## Starting design

The starting design was a nanobody (VHH) directed at the UPF0434 protein CMI03_12120.

Target sequence: MDKQLLSMLVCPLCKGKLKLDSDAAELLCTFDGLAFPIQDGVPVMLEGEARRMSEEEKLEKAEKAAKPAAQE

Starting nanobody: EVQLVESGGGLVQPGGSLRLSCAASGFTVYNYFLYWVRQAPGKGLEWVSEISSFTPTPKYPQSVRGRFTISRDNAKNTLYLQMNSLRPEDTAVYYCAKDPGFVYLEEIRIENLVRGQGTLVTVSS

Here is the predicted structure of the unmutated complex.
């Protein structure tokens, strides 16, 4: 799937933008706390297949998204 | 620790070829958008290739298409750039680079890529 096509994907619940987490191979909806797995370069955009983030993880990811590379 | 280490640069005559290597550590190259970018003397950064697991073919700007080939070896965690038919305007410091690792895809830009130290390529008679 092309990068342009990937950027057009949205959360199936809130229609919000998705953040790429390359280390985890996931597309994240930080609003709904859903992590959609990427399997062999293909995102699985199904709510039932999504990993649910804890409140602690949501806060951590939101903090990471607000501050560039110097955090860790 | 994330590291990108470029090698293979040097002095070459116009029409010649070079193969650049980028040894990556601290991340898995397969999971990232990977790039070669270059900076000619007195100029800004210019994208010259992109590869990822998400697209069937690598991408190139018109200035290098048909002459440069990006590739990767996932087992060695290494990125390559084969440069053929080199021209004097290809003289630059070449950097391998990756996406920041946690980013909106539309916000991946040349200025926010994570780069190595670079390797100098000089194309001159």
């Amino acid at each position: 799937m092309d990068k342009q096509l990937l950027s057009m994907l949205v959360c199936p619940l809130c229609k919000g933008k998705l953040k790429l987490d390359s280390d985890a191979a996931e597309l994240l909806c930080t609003f709904d706390g859903l992590a959609f797995p990427i399997q062999d370069g293909v995102p699985v955009m199904l709510e039932g297949e999504a990993r649910r983030m804890s409140e602690e993880e949501k806060l951590e990811k939101a903090e990471k998204a607000a501050k560039p590379a110097a955090q860790e | 620790e994330v590291q990108l280490v470029e090698s293979g640069g040097g002095l070459v005559q116009p029409g010649g070829s070079l193969r650049l290597s980028c040894a990556a550590s601290g991340f898995t190259v397969y999971n990232y958008f990977l790039y070669w970018v270059r900076q000619a003397p007195g100029k800004g950064l210019e994208w010259v290739s992109e590869i990822s697991s998400f697209t069937p073919t690598p991408k190139y700007p018109q200035s290098v298409r048909g002459r440069f080939t990006i590739s990767r070896d996932n087992a060695k965690n290494t990125l390559y750039l084969q440069m053929n038919s080199l021209r004097p305007e290809d003289t630059a410091v070449y950097y391998c680079a990756k996406d920041p690792g946690f980013v909106y895809l539309e916000e991946i830009r040349i200025e926010n890529l994570v780069r190595g130290q670079g390797t100098l390529v000089t194309v001159s008679s």

Every structure and binding effect described here was computed rather than measured. Residues are numbered sequentially along each chain, not by an antibody scheme.

The nanobody laid its CDR3 along the target strand running from Lys19 to Asp21. Binder Val103 and Gly101 made backbone hydrogen bonds with target Leu20 and Ser22, while binder Phe102 and Tyr104 both rested against target Lys19. Binder Phe33 and Leu105 covered a hydrophobic patch formed by target Leu6 and Leu20, and CDR2 met the target's N-terminus. Salt bridges joined binder Glu50, Lys59 and Glu106 to target Lys3, Asp2 and Lys17, respectively.

Each round mutated the reference, meaning the best design so far, and was compared with it.

## Round 1: Ser53Thr

Ser53 in CDR2 only grazed target Gly41. Ser53Thr was predicted to be binding-neutral and was not kept. Thr53 made a backbone hydrogen bond with target Met1, and binder Asn31 gained one to the backbone of target Ser22, but neither brought an evident benefit.

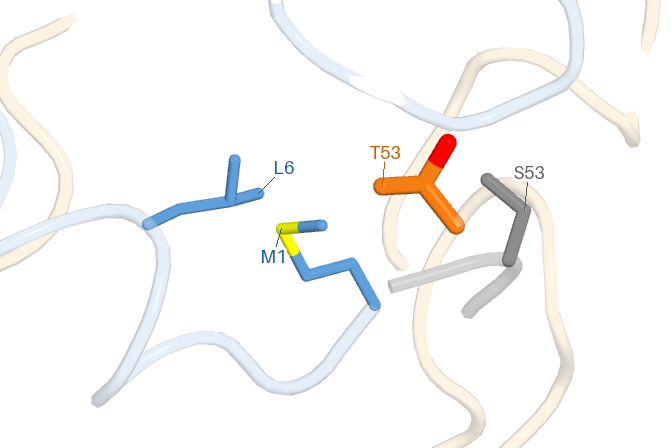
Ser53Thr, with the old binder laid onto the new pose, the old side chain in gray, the new in orange, and target Met1 and Leu6 in blue. In every panel, a dashed line is a polar contact in that particular model; a bond that most other predictions lack is treated as absent in the text.

## Round 2: Gly101Tyr

Gly101 in CDR3 paired its backbone with that of target Ser22. The Gly101Tyr variant showed essentially unchanged predicted binding, and the reference stood. Tyr101 hydrogen-bonded to target Asp21 and lay against Lys61, Lys64 and Ala65. The glycine's backbone bond was lost and nearby polar contacts rearranged, so gains and losses may have cancelled.

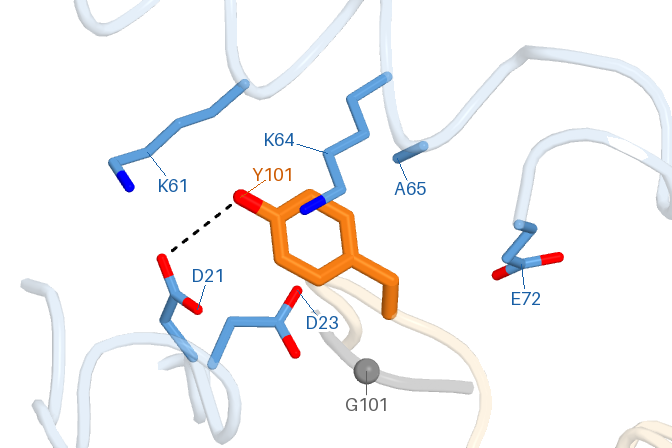
Gly101Tyr near target Asp21, Lys61, Lys64 and Ala65, with the old binder laid onto the new pose.

## Round 3: Tyr32His

Tyr32 in CDR1 rested on target Ser22 and hydrogen-bonded to Asp23. Once Tyr32His was introduced, the modelled interaction persisted at about the same strength, so tyrosine stayed. His32 kept both partners, although binder Gly101 lost its backbone bond to target Ser22. Another polar aromatic ring could apparently do the same job.

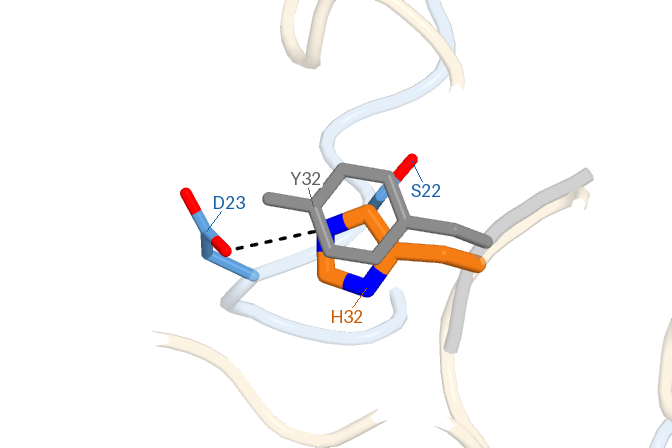
Tyr32His beside target Ser22 and Asp23.

## Round 4: Phe54Ala

Phe54 in CDR2 contacted target Leu6, Ile38 and Gly41 and shared a backbone hydrogen bond with Met1. Phe54Ala was computed to be binding-neutral and was not adopted. Ala54 merely brushed target Asp2, Leu6 and Gly41, which suggested that the ring contributed less than its contacts implied.

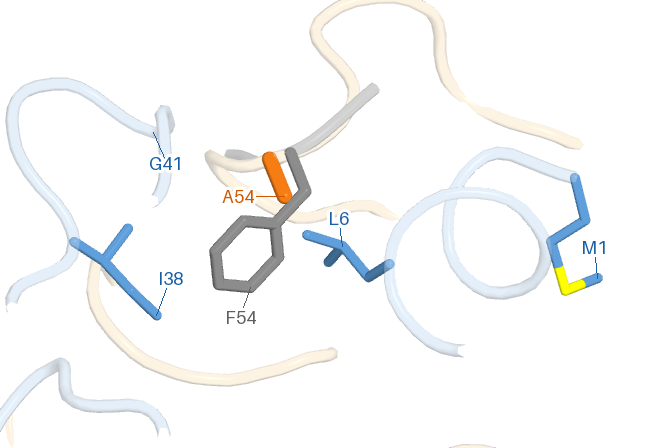
Phe54Ala with target Met1, Leu6, Ile38 and Gly41.

## Round 5: Thr55Ser

Thr55 in CDR2 had only marginal contact with target Met1 and Asp2. The Thr55Ser variant showed improved predicted binding and became the reference. Ser55 hardly reached target Met1, so the contacts did not explain the gain. Removing the methyl group may have let the loop settle more comfortably.

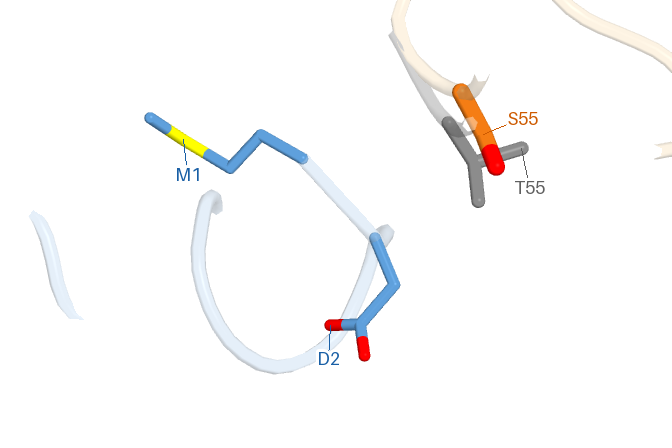
Thr55Ser next to target Met1 and Asp2.

## Round 6: Tyr32Thr

In the new reference, Tyr32 lay against target Ser22 and Asp23 and hydrogen-bonded to the aspartate. Once Tyr32Thr was introduced, the predicted interaction weakened, and the mutation was dropped. The variant could not be placed reliably on the target. Since histidine had been tolerated, threonine may have been too short to replace a polar ring.

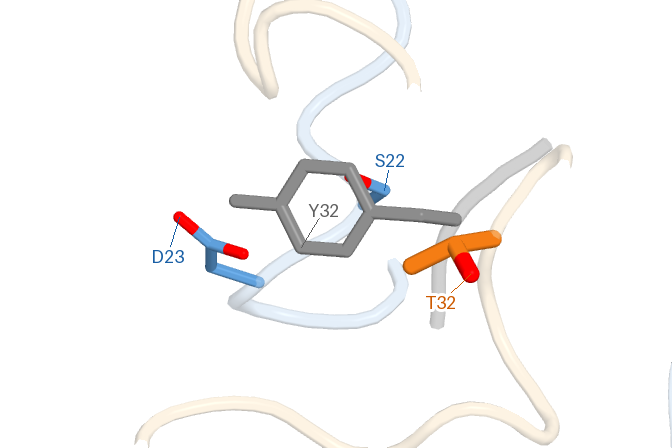
Tyr32Thr with target Ser22 and Asp23.

## Round 7: Leu105Ile

Leu105 in CDR3 sat against target Lys3, Leu6, Ser7 and Leu20, where a helix neighbours the strand. Leu105Ile was a large gain for predicted binding and joined Thr55Ser in the reference. Ile105 touched the same residues, and the salt bridge from binder Lys59 to target Asp2 disappeared, so the contacts alone gave no explanation. Branching closer to the backbone may have fitted this hydrophobic patch better.

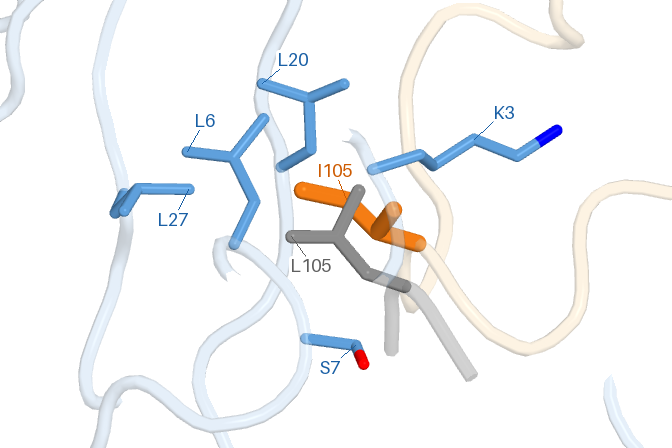
Leu105Ile among target Lys3, Leu6, Ser7, Leu20 and Leu27.

## Round 8: Phe33Met + Asp99Gly

Phe33 in CDR1 contacted target Lys3 and Leu20, and Asp99 in CDR3 hydrogen-bonded to target Ser22. The Phe33Met + Asp99Gly variant showed greatly reduced predicted binding and was discarded. Its pose was too uncertain for contacts to be read. Losing a rigid ring, losing a hydrogen bond or loosening CDR3 with glycine could each have contributed.

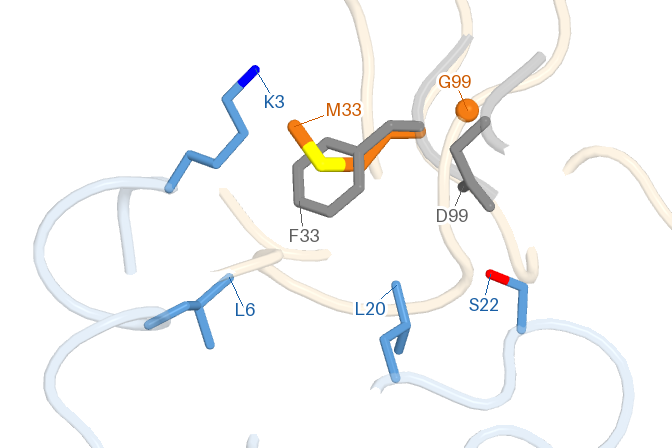
Phe33Met + Asp99Gly laid onto the earlier design's pose, with target Lys3, Leu6, Leu20 and Ser22.

## Round 9: Phe102Ile

Phe102 in CDR3 spread across target Lys19, Asp21, Leu28, Lys61, Lys64 and Ala65. With Phe102Ile in place, the computed interaction remained much as before, and the reference was retained. Ile102 no longer reached target Leu28 or Ala65 but kept the rest. An aliphatic side chain seemed sufficient, perhaps because lysines offer their long hydrocarbon stems for packing.

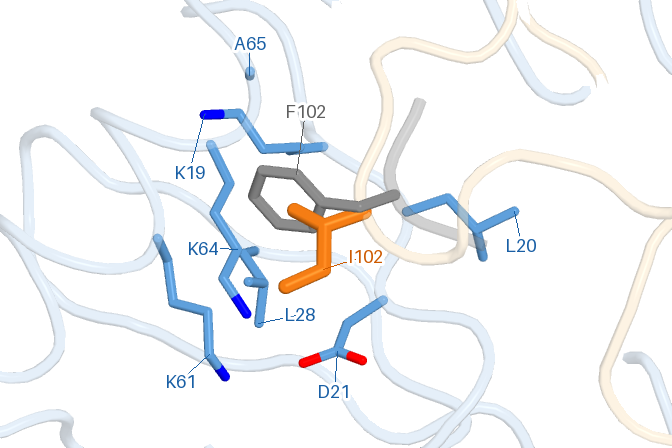
Phe102Ile with target Lys19, Asp21, Leu28, Lys61 and Lys64.

## Round 10: Tyr32Leu + Phe102Glu

Binder Tyr32 engaged target Ser22 and Asp23, while binder Phe102 occupied the lysine-rich surface around target Asp21. Tyr32Leu + Phe102Glu was a large loss for predicted binding and was not kept.

Leu32 still touched target Ser22 but lost the hydrogen bond to Asp23. Glu102 formed salt bridges with target Lys61 and Lys64, yet also sat close to the negatively charged Asp21. Repulsion and the cost of stripping water from a charge may have outweighed those bridges, though the two mutations were not separated.

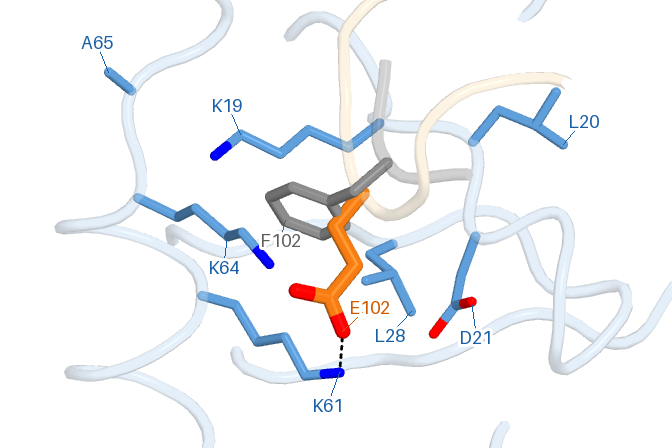
Phe102Glu with target Lys19, Asp21, Lys61 and Lys64.

## Round 11: Val103Arg + Glu106Tyr

In CDR3, Val103 paired its backbone with target Leu20, and Glu106 touched target Ser7 and formed a salt bridge with Lys17. The Val103Arg + Glu106Tyr variant showed sharply reduced predicted binding and was set aside. Arg103 kept the backbone bond, but Tyr106 only skimmed target Lys17, which also lost its bridge to binder Glu107. Lost charge pairing and a bulky cation beside a lysine-rich surface were both plausible causes.

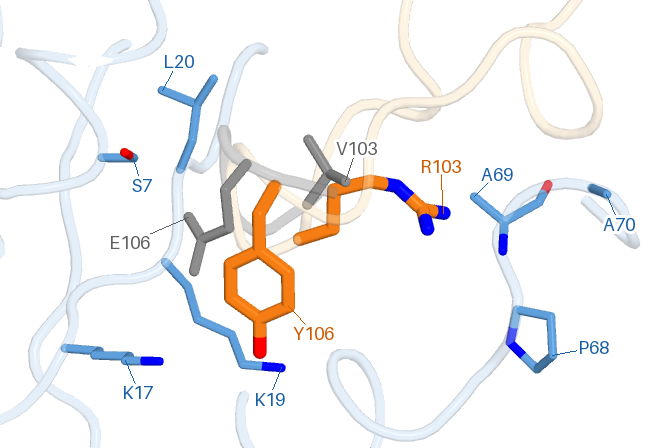
Val103Arg + Glu106Tyr with target Ser7, Lys17, Lys19 and Leu20.

## Round 12: Phe102Thr

Binder Phe102 still spanned the surface from target Lys19 and Asp21 to Lys61, Lys64 and Ala65. Once Phe102Thr was introduced, the modelled interaction weakened, so phenylalanine stayed. Thr102 reached only target Lys19 and Lys64. Set beside the tolerated isoleucine, this suggested that the position needed more hydrophobic bulk than threonine supplied.

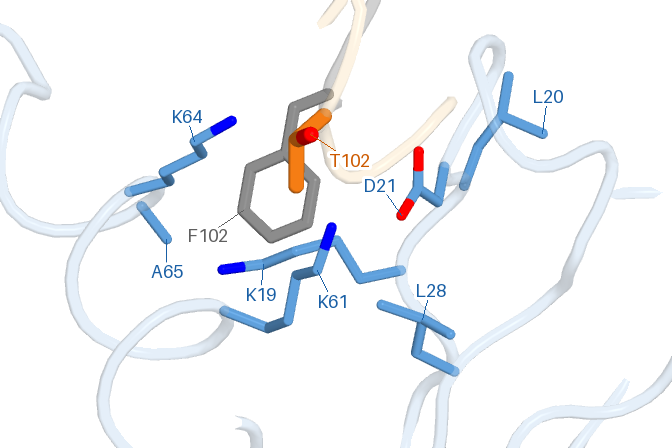
Phe102Thr with target Lys19, Asp21, Leu28, Lys61 and Lys64.

## Round 13: Gly101Thr + Tyr104Asp

In CDR3, Gly101 bonded to the backbone of target Ser22, and Tyr104 lay along target Lys17, Leu18 and Lys19. Gly101Thr + Tyr104Asp was a heavy loss for computed binding and was dropped.

Thr101 instead engaged Glu72 at the target's C-terminus, and Asp104 retained only target Lys19, now with a salt bridge. The backbone bond between binder Val103 and target Leu20 was also lost. The loop had probably loosened from the strand, though either mutation could have been responsible.

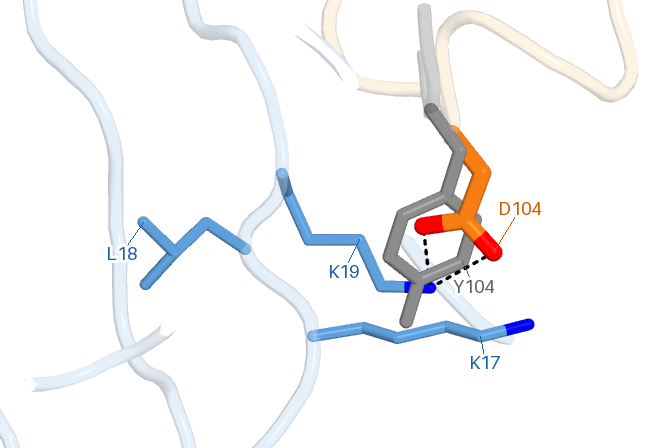
Tyr104Asp beside target Lys17, Leu18 and Lys19.

## Round 14: Val103Trp

Binder Val103 met the target through its backbone bond with Leu20. The Val103Trp variant showed much poorer predicted binding and was not adopted. Trp103 kept that bond, leaned on target Leu20 and added a hydrogen bond to Ser22, so the contacts did not account for the loss. Compact, strand-favoring valine may have supported the loop's shape better than a large residue, consistent with the arginine-containing variant.

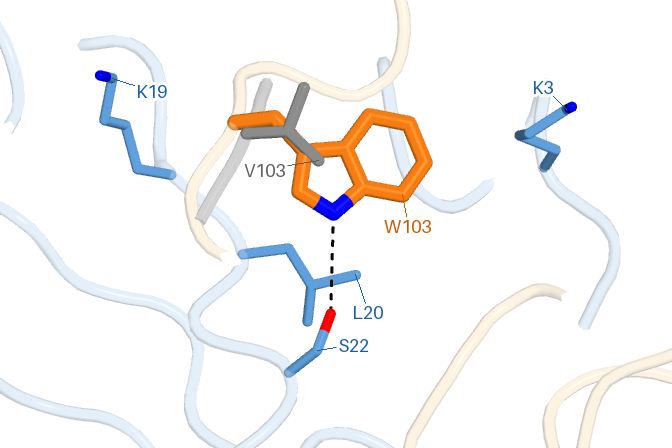
Val103Trp with target Lys3, Lys19, Leu20 and Ser22.

## Round 15: Tyr30Ala + Asn31His

Both CDR1 residues made only glancing contact, Tyr30 with target Asp40 and Gly41, and Asn31 with target Ser22, Asp23 and Ala25. After Tyr30Ala + Asn31His, the predicted interaction held roughly steady, and the reference stood. Ala30 had no lasting contact, whereas His31 touched target Ala25 and hydrogen-bonded to the backbone of Ser22 and Asp23. This edge appeared tolerant, unless opposing effects had cancelled.

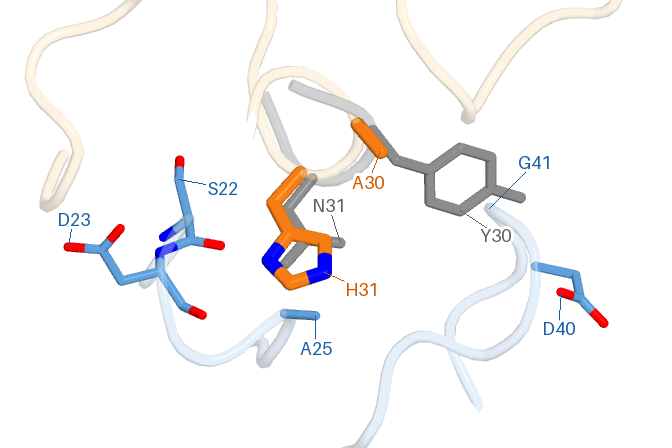
Tyr30Ala + Asn31His with target Ser22, Asp23, Ala25, Asp40 and Gly41.

## Round 16: Phe54Thr + Phe102Leu

Binder Phe54 contacted target Met1, Leu6, Ile38 and Gly41, and binder Phe102 covered target Asp21, Leu28, Ala65 and the surrounding lysines. Phe54Thr + Phe102Leu was a gain for predicted binding, and both mutations entered the reference.

Thr54 kept the backbone bond with target Met1 and the packing against Leu6 and Gly41. Leu102 rested on target Lys19, Asp21 and Lys61, and binder Phe33 regained contact with target Leu6. Earlier rounds had suggested that neither replaced ring was essential. Smaller residues may have let the binder seat better, but neither mutation could be credited alone.

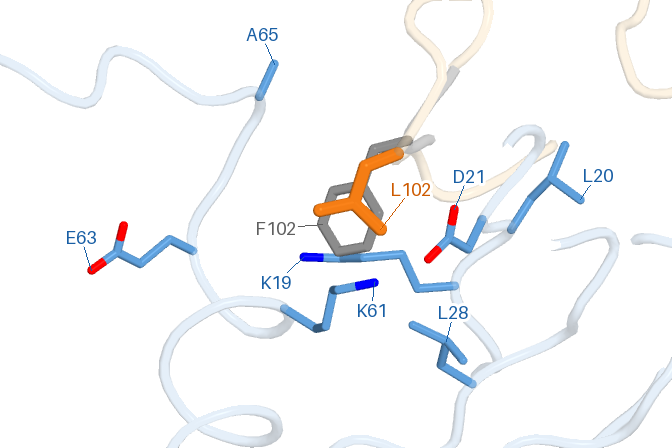
Phe102Leu with target Lys19, Asp21, Leu28 and Lys61.

## Round 17: Ser53Asn

Ser53 in CDR2 lay just within reach of target Asp40 and Gly41. The Ser53Asn variant showed about the same predicted binding and was not kept. Asn53 sat more firmly against target Gly41. As with threonine, added contact at this peripheral position seemed to count for little.

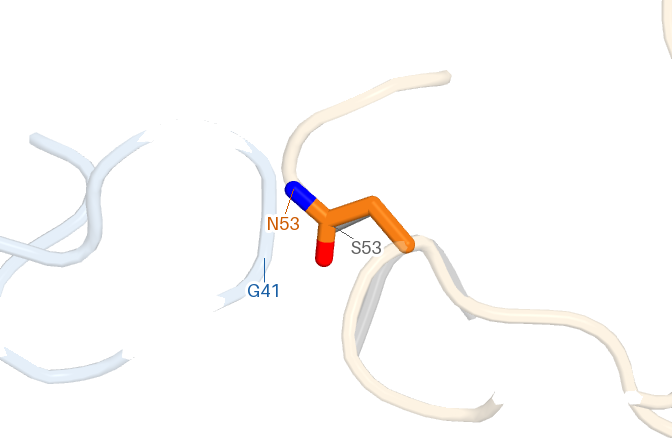
Ser53Asn next to target Gly41.

## Round 18: Ile105Tyr

Ile105 in CDR3 nestled against target Lys3, Leu6, Ser7 and Leu20. Once Ile105Tyr was introduced, the modelled interaction weakened greatly, and isoleucine stayed. Tyr105 kept the other partners but lost target Leu20. The long, polar-tipped ring probably could not fit between helix and strand as the branched aliphatic residues had.

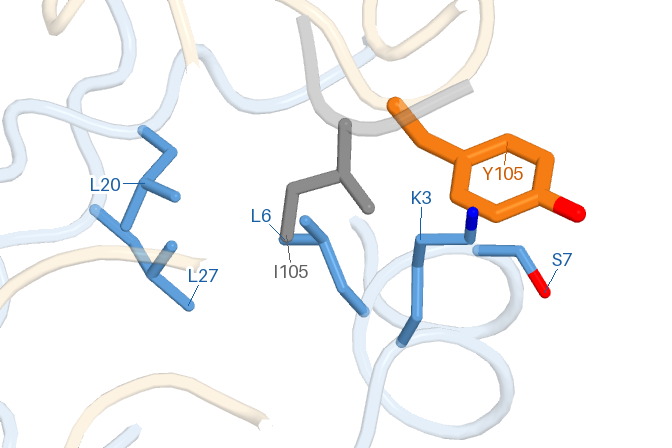
Ile105Tyr among target Lys3, Leu6, Ser7, Leu20 and Leu27.

## Round 19: Phe27Ile

Phe27 in CDR1 made only faint contact with target Asp23. Phe27Ile was binding-neutral in the prediction and was not carried forward. Ile27 was similarly peripheral, which probably explained the indifference.

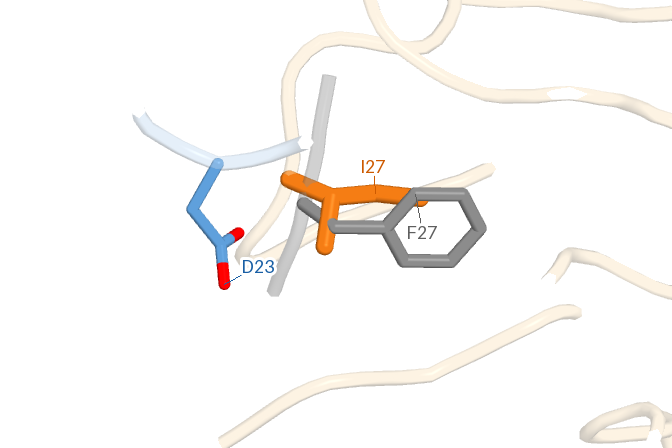
Phe27Ile near target Asp23.

## Final design

The best design was the reference from round 16, carrying Phe54Thr + Thr55Ser + Phe102Leu + Leu105Ile. Its predicted binding was far better than that of the starting design, and its interface was modelled with confidence.

Final nanobody: EVQLVESGGGLVQPGGSLRLSCAASGFTVYNYFLYWVRQAPGKGLEWVSEISSTSPTPKYPQSVRGRFTISRDNAKNTLYLQMNSLRPEDTAVYYCAKDPGLVYIEEIRIENLVRGQGTLVTVSS

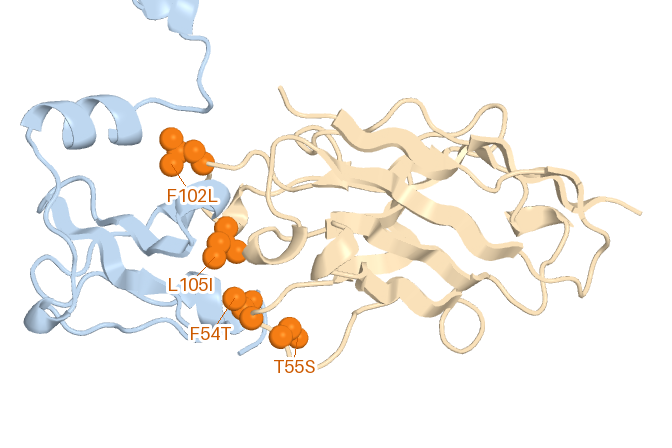
The whole final complex, with the target in pale blue, the binder in pale orange and the side chains that differ from the start as orange spheres.

## What this target wants from a binder

The predictions favored a CDR3 paired by its backbone with target Leu20 and Ser22 and carrying well-fitted hydrophobic side chains. The clearest preference was at binder position 105, over target Leu6 and Leu20, where isoleucine far outperformed both leucine and tyrosine. Position 103 favored compact valine over tryptophan. Position 102 accepted phenylalanine, isoleucine or, alongside Thr54, leucine, but did worse with threonine.

Around this core, the predictions favored a hydrogen-bonding ring, tyrosine or histidine, at binder position 32 facing target Asp23. The best design also retained Phe33 on the hydrophobic patch, Asp99 bonded to target Ser22, Tyr104 along target Lys17 to Lys19, and Glu106 paired with target Lys17. Each was replaced only in a double mutant that fared far worse, so their individual importance remained uncertain. Binder Tyr35 and Glu50 held target Lys3 and were never varied. In CDR2, serine was preferred to threonine at 55 and position 54 needed no ring, while the substitutions tried at 53 and at CDR1 positions 27, 30 and 31 made little difference.

The predictions argued against oversized residues at binder positions 103 and 105 and small polar ones at 32 and 102. They also cautioned against trading hydrophobic packing at 102 or 104 for acidic residues, since both double mutants that did so gained salt bridges to the target's lysines yet lost much predicted binding. Side-chain fit appeared to be a better guide than added contacts.